# Designing a minibinder against a bacterial PPC domain

An exposed β-strand poses a double chemical problem. Its backbone needs precisely aligned hydrogen-bond partners, while its side chains present a patchwork of greasy, polar and charged groups. Here an 84-residue minibinder meets such a strand on a bacterial PPC domain-containing protein.

Target sequence: MTKLTCSEFKTGRCFVGRLPHGKDLITFIEDFCKKASIQMATFSVIGAVSSVTMGAYDQKQQVYVTFTEEAQLEIATCIGNVSLMDGNPVVHAHIVLGDKQGKVTGGHLFSETILFAGEIELQELTGKPLERAYDDTTGLMLWRYRNEP

Starting binder: MDEEEERIVRRLRFAGDEAVVDLTRGDLVDEDDPEPSEERIRENAIRVAEIIAKHSPPPPGMQYEVRIIIKGNNIKLIIKPLPR

Nothing here is measured: every structure and every effect on binding is a model's prediction.

Initially, the binder's third strand pairs through Tyr64, Val66 and Ile68 with the backbone of target Tyr64, Thr66 and Thr68. Its second helix lies across target Val63, Val65 and Phe67, and loops add contacts at the margins. Each trial mutates the best design so far, called the reference, which begins as the starting binder.

## Trial 1: A49I+R67K

The binder with A49I+R67K is predicted to underperform the reference by far. In the reference, helix residue Ala49 rests against target Val65, while strand residue Arg67 touches target Thr53 and Thr68, hydrogen-bonds to the Ser111 backbone and forms a salt bridge with Glu112. The variant cannot be placed reliably. Isoleucine may crowd the interface, or lysine may lack arginine's hydrogen-bonding reach.

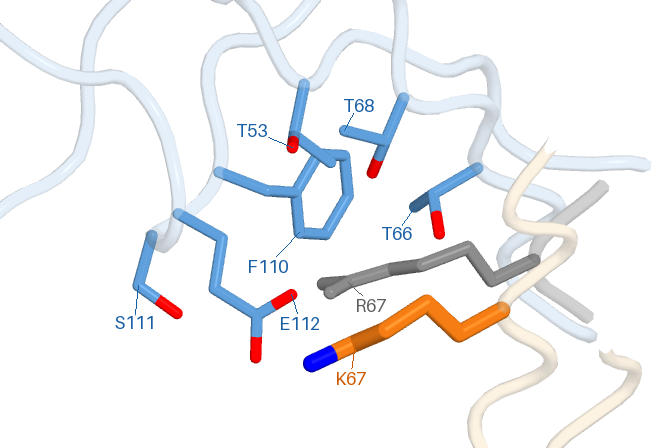
R67K near target Thr53, Ser111 and Glu112, with the old side chain gray, the new one orange and target residues blue. Dashes in these pictures mark polar contacts in a single prediction; the text goes by what most predictions agree on, which may be fewer bonds.

## Trial 2: K54S+P60Y

K54S+P60Y gives a worse predicted binder. Helix residue Lys54 has a backbone hydrogen bond with target Gln61, and loop residue Pro60 has no consistent contact. The variant's position is uncertain, so contacts cannot explain the loss.

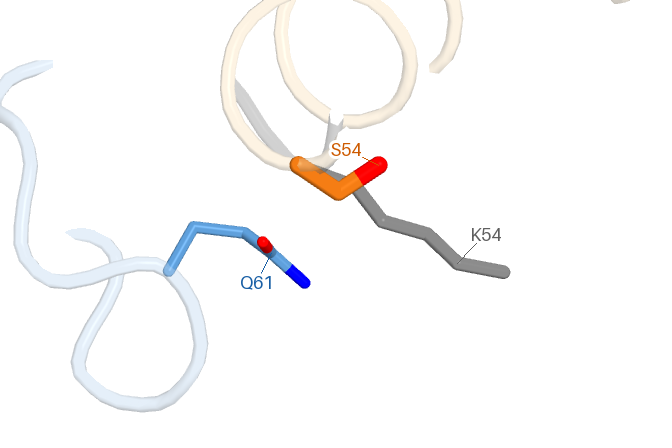
K54S beside target Gln61, with the variant laid onto the earlier pose.

## Trial 3: E39M+I46F

The E39M+I46F variant shows poorer predicted binding. Both sites lie in the binder's second helix, where Glu39 makes no lasting contact and Ile46 leans on target Phe67. No dependable arrangement emerges, perhaps because a phenyl ring is too bulky at position 46.

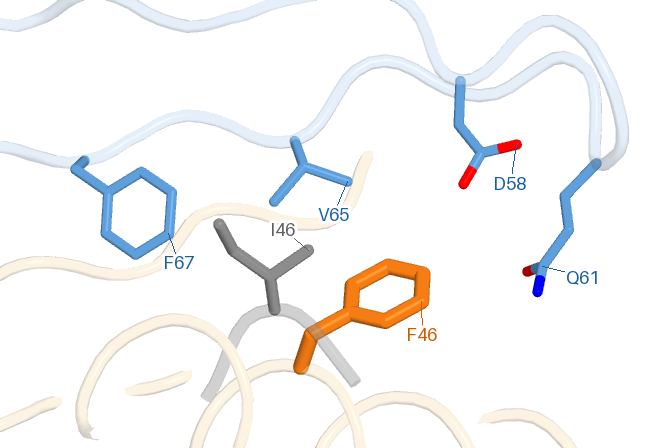
I46F near target Val65 and Phe67.

## Trial 4: Q63L+R67Y

Computationally, Q63L+R67Y binds very unfavorably compared with the reference. Binder loop residue Gln63 lies against target Leu140 and Met141 and hydrogen-bonds to the Gly139 backbone. Leucine cannot make that bond, nor can tyrosine replace Arg67's salt bridge with target Glu112. Either could matter, but the modelled placement is too uncertain to say.

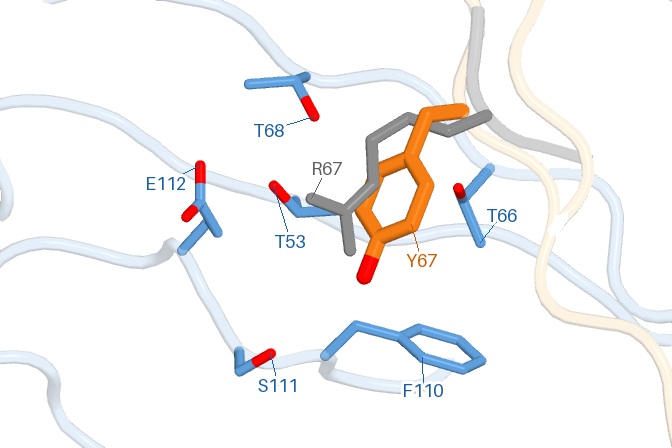
R67Y near target Thr53, Ser111 and Glu112, with the variant laid onto the earlier pose.

## Trial 5: P60W+I68G

Introducing P60W+I68G is expected to lower binding sharply, and leaves no trustworthy pose. Binder Ile68 pairs with the backbone of target Thr66 and Thr68 and touches Phe67. Glycine removes that side chain and favors strands poorly, a plausible cause, although tryptophan in the loop may also contribute.

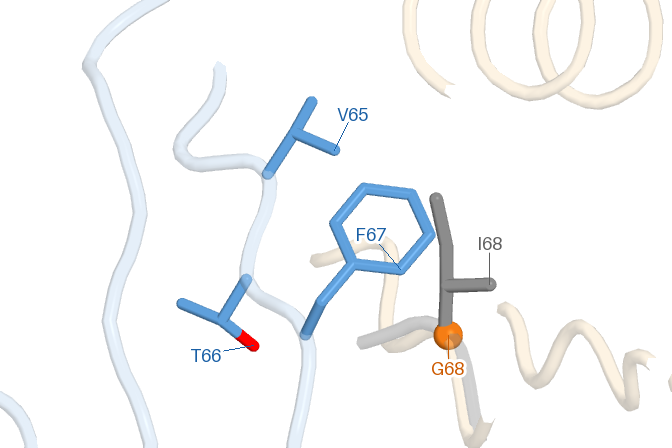
I68G beside target Val65, Thr66 and Phe67.

## Trial 6: R40K+P58Q

Against the reference, R40K+P58Q is predicted to make a far better binder, and it becomes the new reference. Helix position 40 has no regular contact with either side chain. In the loop, Pro58 rests on target Val63, whereas glutamine only grazes target Gln61, Gln62 and Val63. Binder Gln63 and Arg67 even lose their hydrogen bonds to the target backbone. Contacts do not explain this gain; removing proline may let the loop relax.

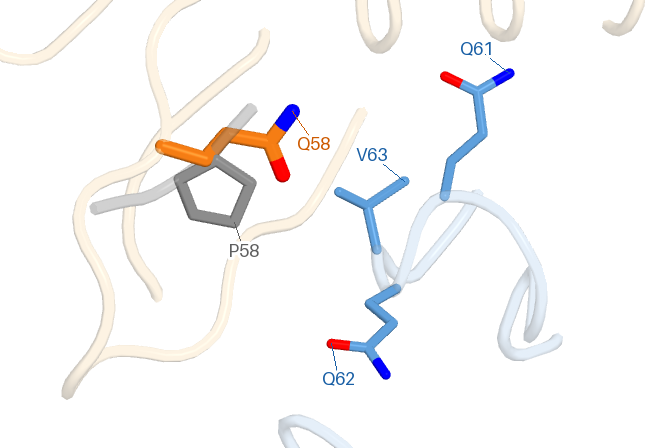
P58Q beside target Gln61, Gln62 and Val63.

## Trial 7: R42H+K54R

The binder with R42H+K54R is predicted to underperform the reference. At helix position 42, histidine still touches target Phe67 but trades arginine's salt bridge with target Glu69 for a hydrogen bond. Binder Arg54 only brushes target Gln61, losing the backbone bond. The binder's strand gains contacts, but its Ala49 and Ala53 leave target Val65 and Val63, suggesting a less well seated helix.

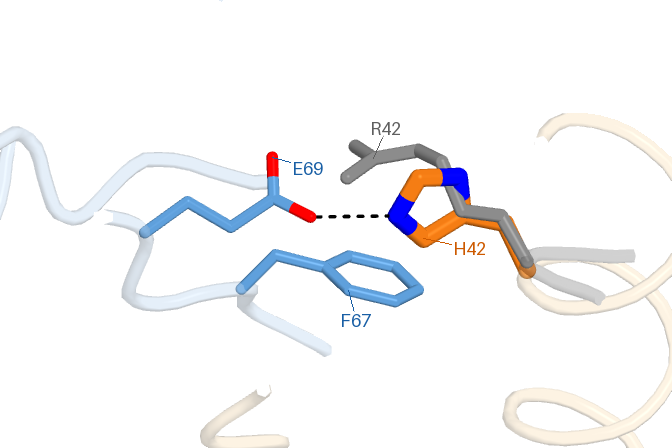
R42H beside target Phe67 and Glu69.

## Trial 8: G61K+I70N

G61K+I70N yields a worse binder in the model. Lysine in the binder's loop adds contact with target Tyr134 and a salt bridge with Asp136. Strand residue Asn70, however, abandons isoleucine's contact with target Phe67, and two contacts with target Val63 disappear. An exposed salt bridge may not repay lost nonpolar burial.

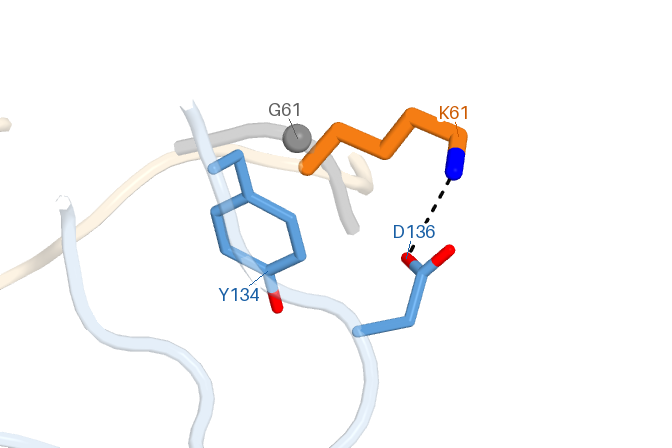
G61K beside target Tyr134 and Asp136.

## Trial 9: I46V+M62Q

The I46V+M62Q variant shows better predicted binding and is carried forward. Binder Val46 keeps the contact with target Phe67, and loop position 62 skims target Tyr134 as before. Binder Ala53 and Tyr64 lose touch with target Val63, so the contacts offer no clear reason. A smaller side chain at 46 may fit more easily, consistent with trial 3.

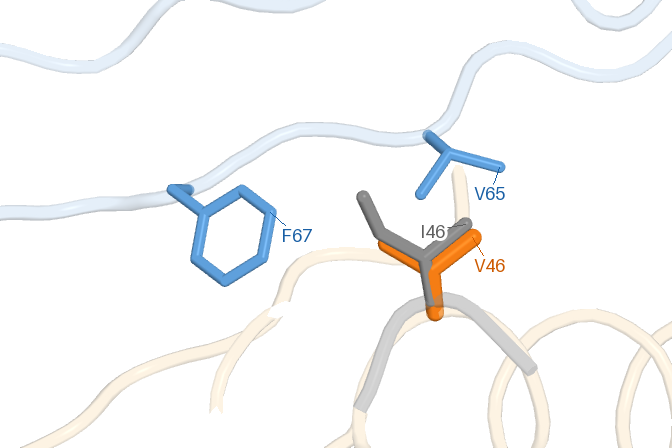
I46V near target Val65 and Phe67.

## Trial 10: V66E+R84F

Computationally, V66E+R84F binds unfavorably compared with the reference. Binder Glu66 preserves the strand pairing, hydrogen-bonds to target Gln61 and touches Val63 and Val65. At the binder's tail, Phe84 settles on target Met85 and Met141, where arginine made only glancing contact with Met85 and Asp86. Despite these additions, stripping water from a carboxylate beside two valines may cost too much.

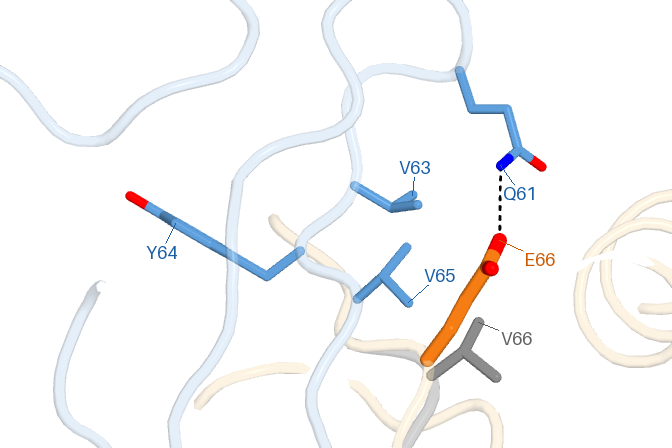
V66E among target Gln61, Val63, Tyr64 and Val65.

## Trial 11: E50Q+Q58R

Introducing E50Q+Q58R is expected to raise binding, making this the reference. Helix residue Glu50 sits near the like-charged target Asp58; glutamine replaces that repulsion with a hydrogen bond and adds a backbone hydrogen bond with target Gln61. Binder Arg58 now bonds to the backbone of target Gln61 and Gln62. Both mutations make chemical sense, and neither is tested alone.

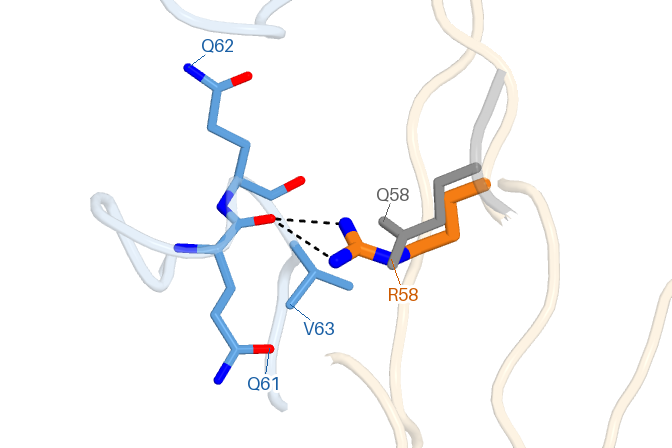
Q58R beside target Gln61, Gln62 and Val63.

## Trial 12: R58M+R84E

Against the reference, R58M+R84E is predicted to leave a poorer binder. Binder Met58 touches target Val63 but cannot donate arginine's hydrogen bonds to the target backbone. Binder Glu84 brings negative charge close to target Asp86. Either change could account for the decline.

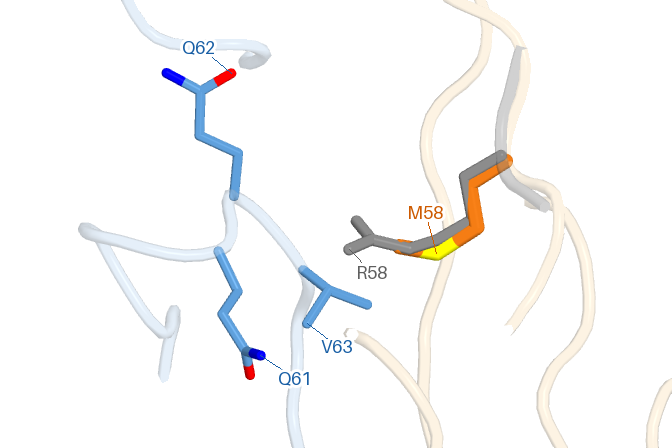
R58M beside target Gln61, Gln62 and Val63.

## Trial 13: Q50A+I69E

The binder with Q50A+I69E roughly matches the reference in predicted binding and is not adopted. Binder Ala50 gives up the bonds with target Asp58 and Gln61, and strand position 69 loses a faint contact with target Thr68. New contacts with target Val63 and Val65 may compensate. Alternatively, avoiding negative charge at position 50 may matter more than hydrogen bonding.

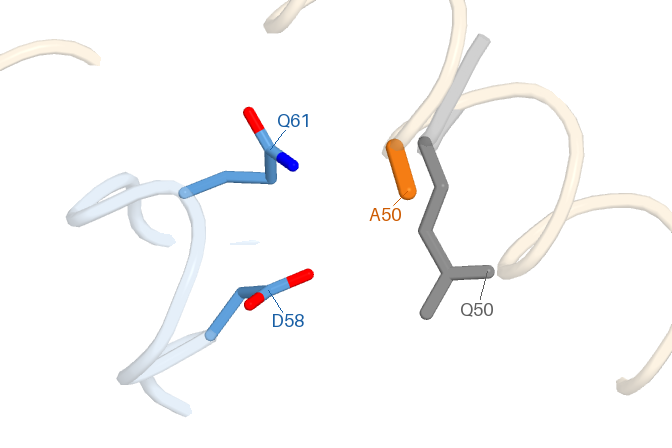
Q50A near target Asp58 and Gln61.

## Trial 14: Q63W+I70L

Q63W+I70L gives a worse predicted binder. Binder Trp63 keeps the contacts with target Leu140 and Met141 and adds Tyr64. Binder Leu70 stays on target Phe67 and gains a backbone bond with Thr68. The richer interface does not explain the result.

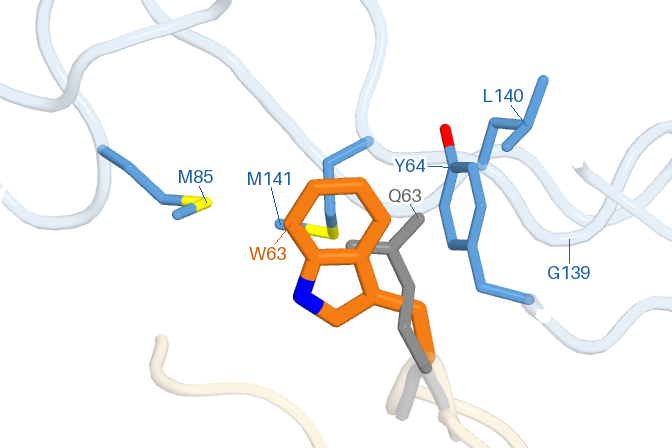
Q63W among target Tyr64, Leu140 and Met141.

## Trial 15: R42N+R67T

The R42N+R67T variant shows poorer predicted binding. Binder Asn42 still touches target Phe67. Binder Thr67 hydrogen-bonds to target Thr66 but forfeits arginine's contact with Thr53 and salt bridge with Glu112, suggesting that a short, neutral side chain is inadequate here.

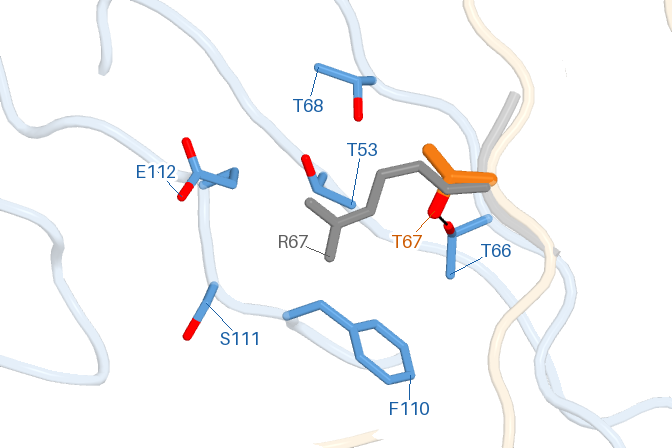
R67T near target Thr53, Thr66 and Glu112.

## Trial 16: R58Y+Q63E

Computationally, R58Y+Q63E binds far less favorably than the reference, with no reliable placement. Tyrosine removes the binder's guanidinium group that bonded to the backbone of target Gln61 and Gln62. Glutamate adds a charge where binder Gln63 met the nonpolar target Leu140 and Met141. Both are plausible liabilities.

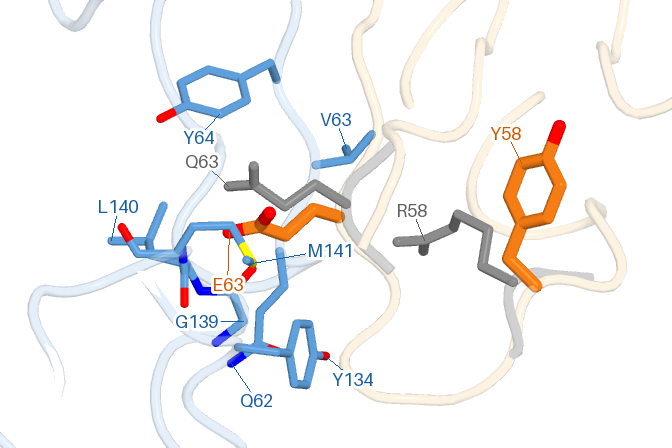
Q63E and R58Y near target Gln62, Val63, Leu140 and Met141, with the variant laid onto the earlier pose.

## Trial 17: R58Y+R67K

Introducing R58Y+R67K is expected to lower binding greatly. Binder Tyr58 finds no stable contact, while Lys67 keeps the salt bridge with target Glu112 but leaves Thr53. The binder's helix also loses contacts with target Phe67, Val65 and Asp58. Each mutation has appeared in another heavy loss, so neither can be singled out, but retaining that salt bridge is not enough.

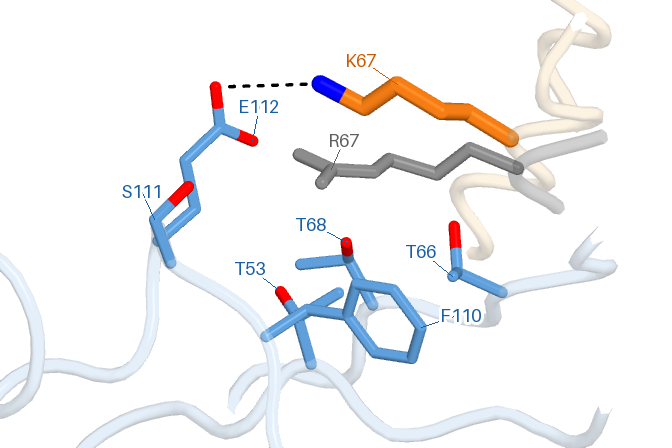
R67K near target Thr53 and Glu112.

## Trial 18: R42I+Q62W

Against the reference, R42I+Q62W is predicted to leave a much poorer binder, in a shifted pose. Binder position 42 moves from target Phe67 to Val65, and binder Val46 from Phe67 to Gln61 and Val63. Loop residue Trp62 holds no contact, and binder Gln50 loses target Asp58. The added hydrophobic groups may favor a misaligned helix.

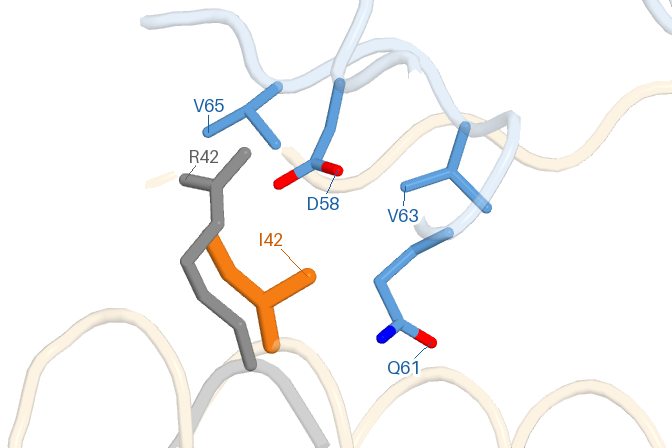
R42I near target Val63 and Val65, with the old binder laid onto the new pose.

## The final design

The best design comes from trial 11 and carries R40K+I46V+E50Q+P58R+M62Q. It is predicted to bind far better than the starting binder, with a confidently modelled interface.

Final binder: MDEEEERIVRRLRFAGDEAVVDLTRGDLVDEDDPEPSEEKIRENAVRVAQIIAKHSPRPPGQQYEVRIIIKGNNIKLIIKPLPR

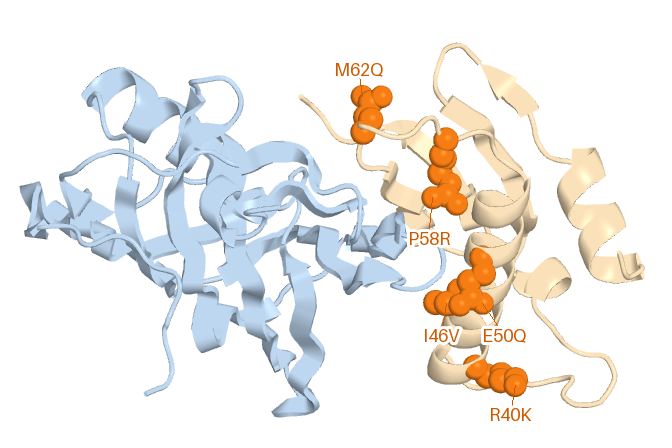
The final complex, with the target pale blue, the binder pale orange and side chains that differ from the start as orange spheres.

## What this target wants

Because mutations come in pairs, preferences at individual positions remain inferences. The predictions favor a binder strand whose Tyr64, Val66 and Ile68 pair with target Tyr64, Thr66 and Thr68, with Glu65 bonding to target Thr66. Target Phe67 is covered by binder Arg42, Ala45, Val46, Ile68 and Ile70, and target Val65 by binder Ala49. Compact side chains appear to suit positions 46 and 49.

Around this core, the predictions favor binder Arg67 reaching target Thr53 and Glu112, a neutral residue at 50 facing target Asp58, and arginine at 58 bonding to the backbone of target Gln61 and Gln62. Binder Gln63 covers target Leu140 and Met141, and binder Leu82 covers target Tyr64 and Phe110.

They discourage glycine in the pairing strand, acids beside the target's acidic or nonpolar residues, and replacing binder Arg42, Gln63 or Arg67. None of the added aromatic residues appears in an improved design, and extra contacts alone are a poor guide to predicted binding.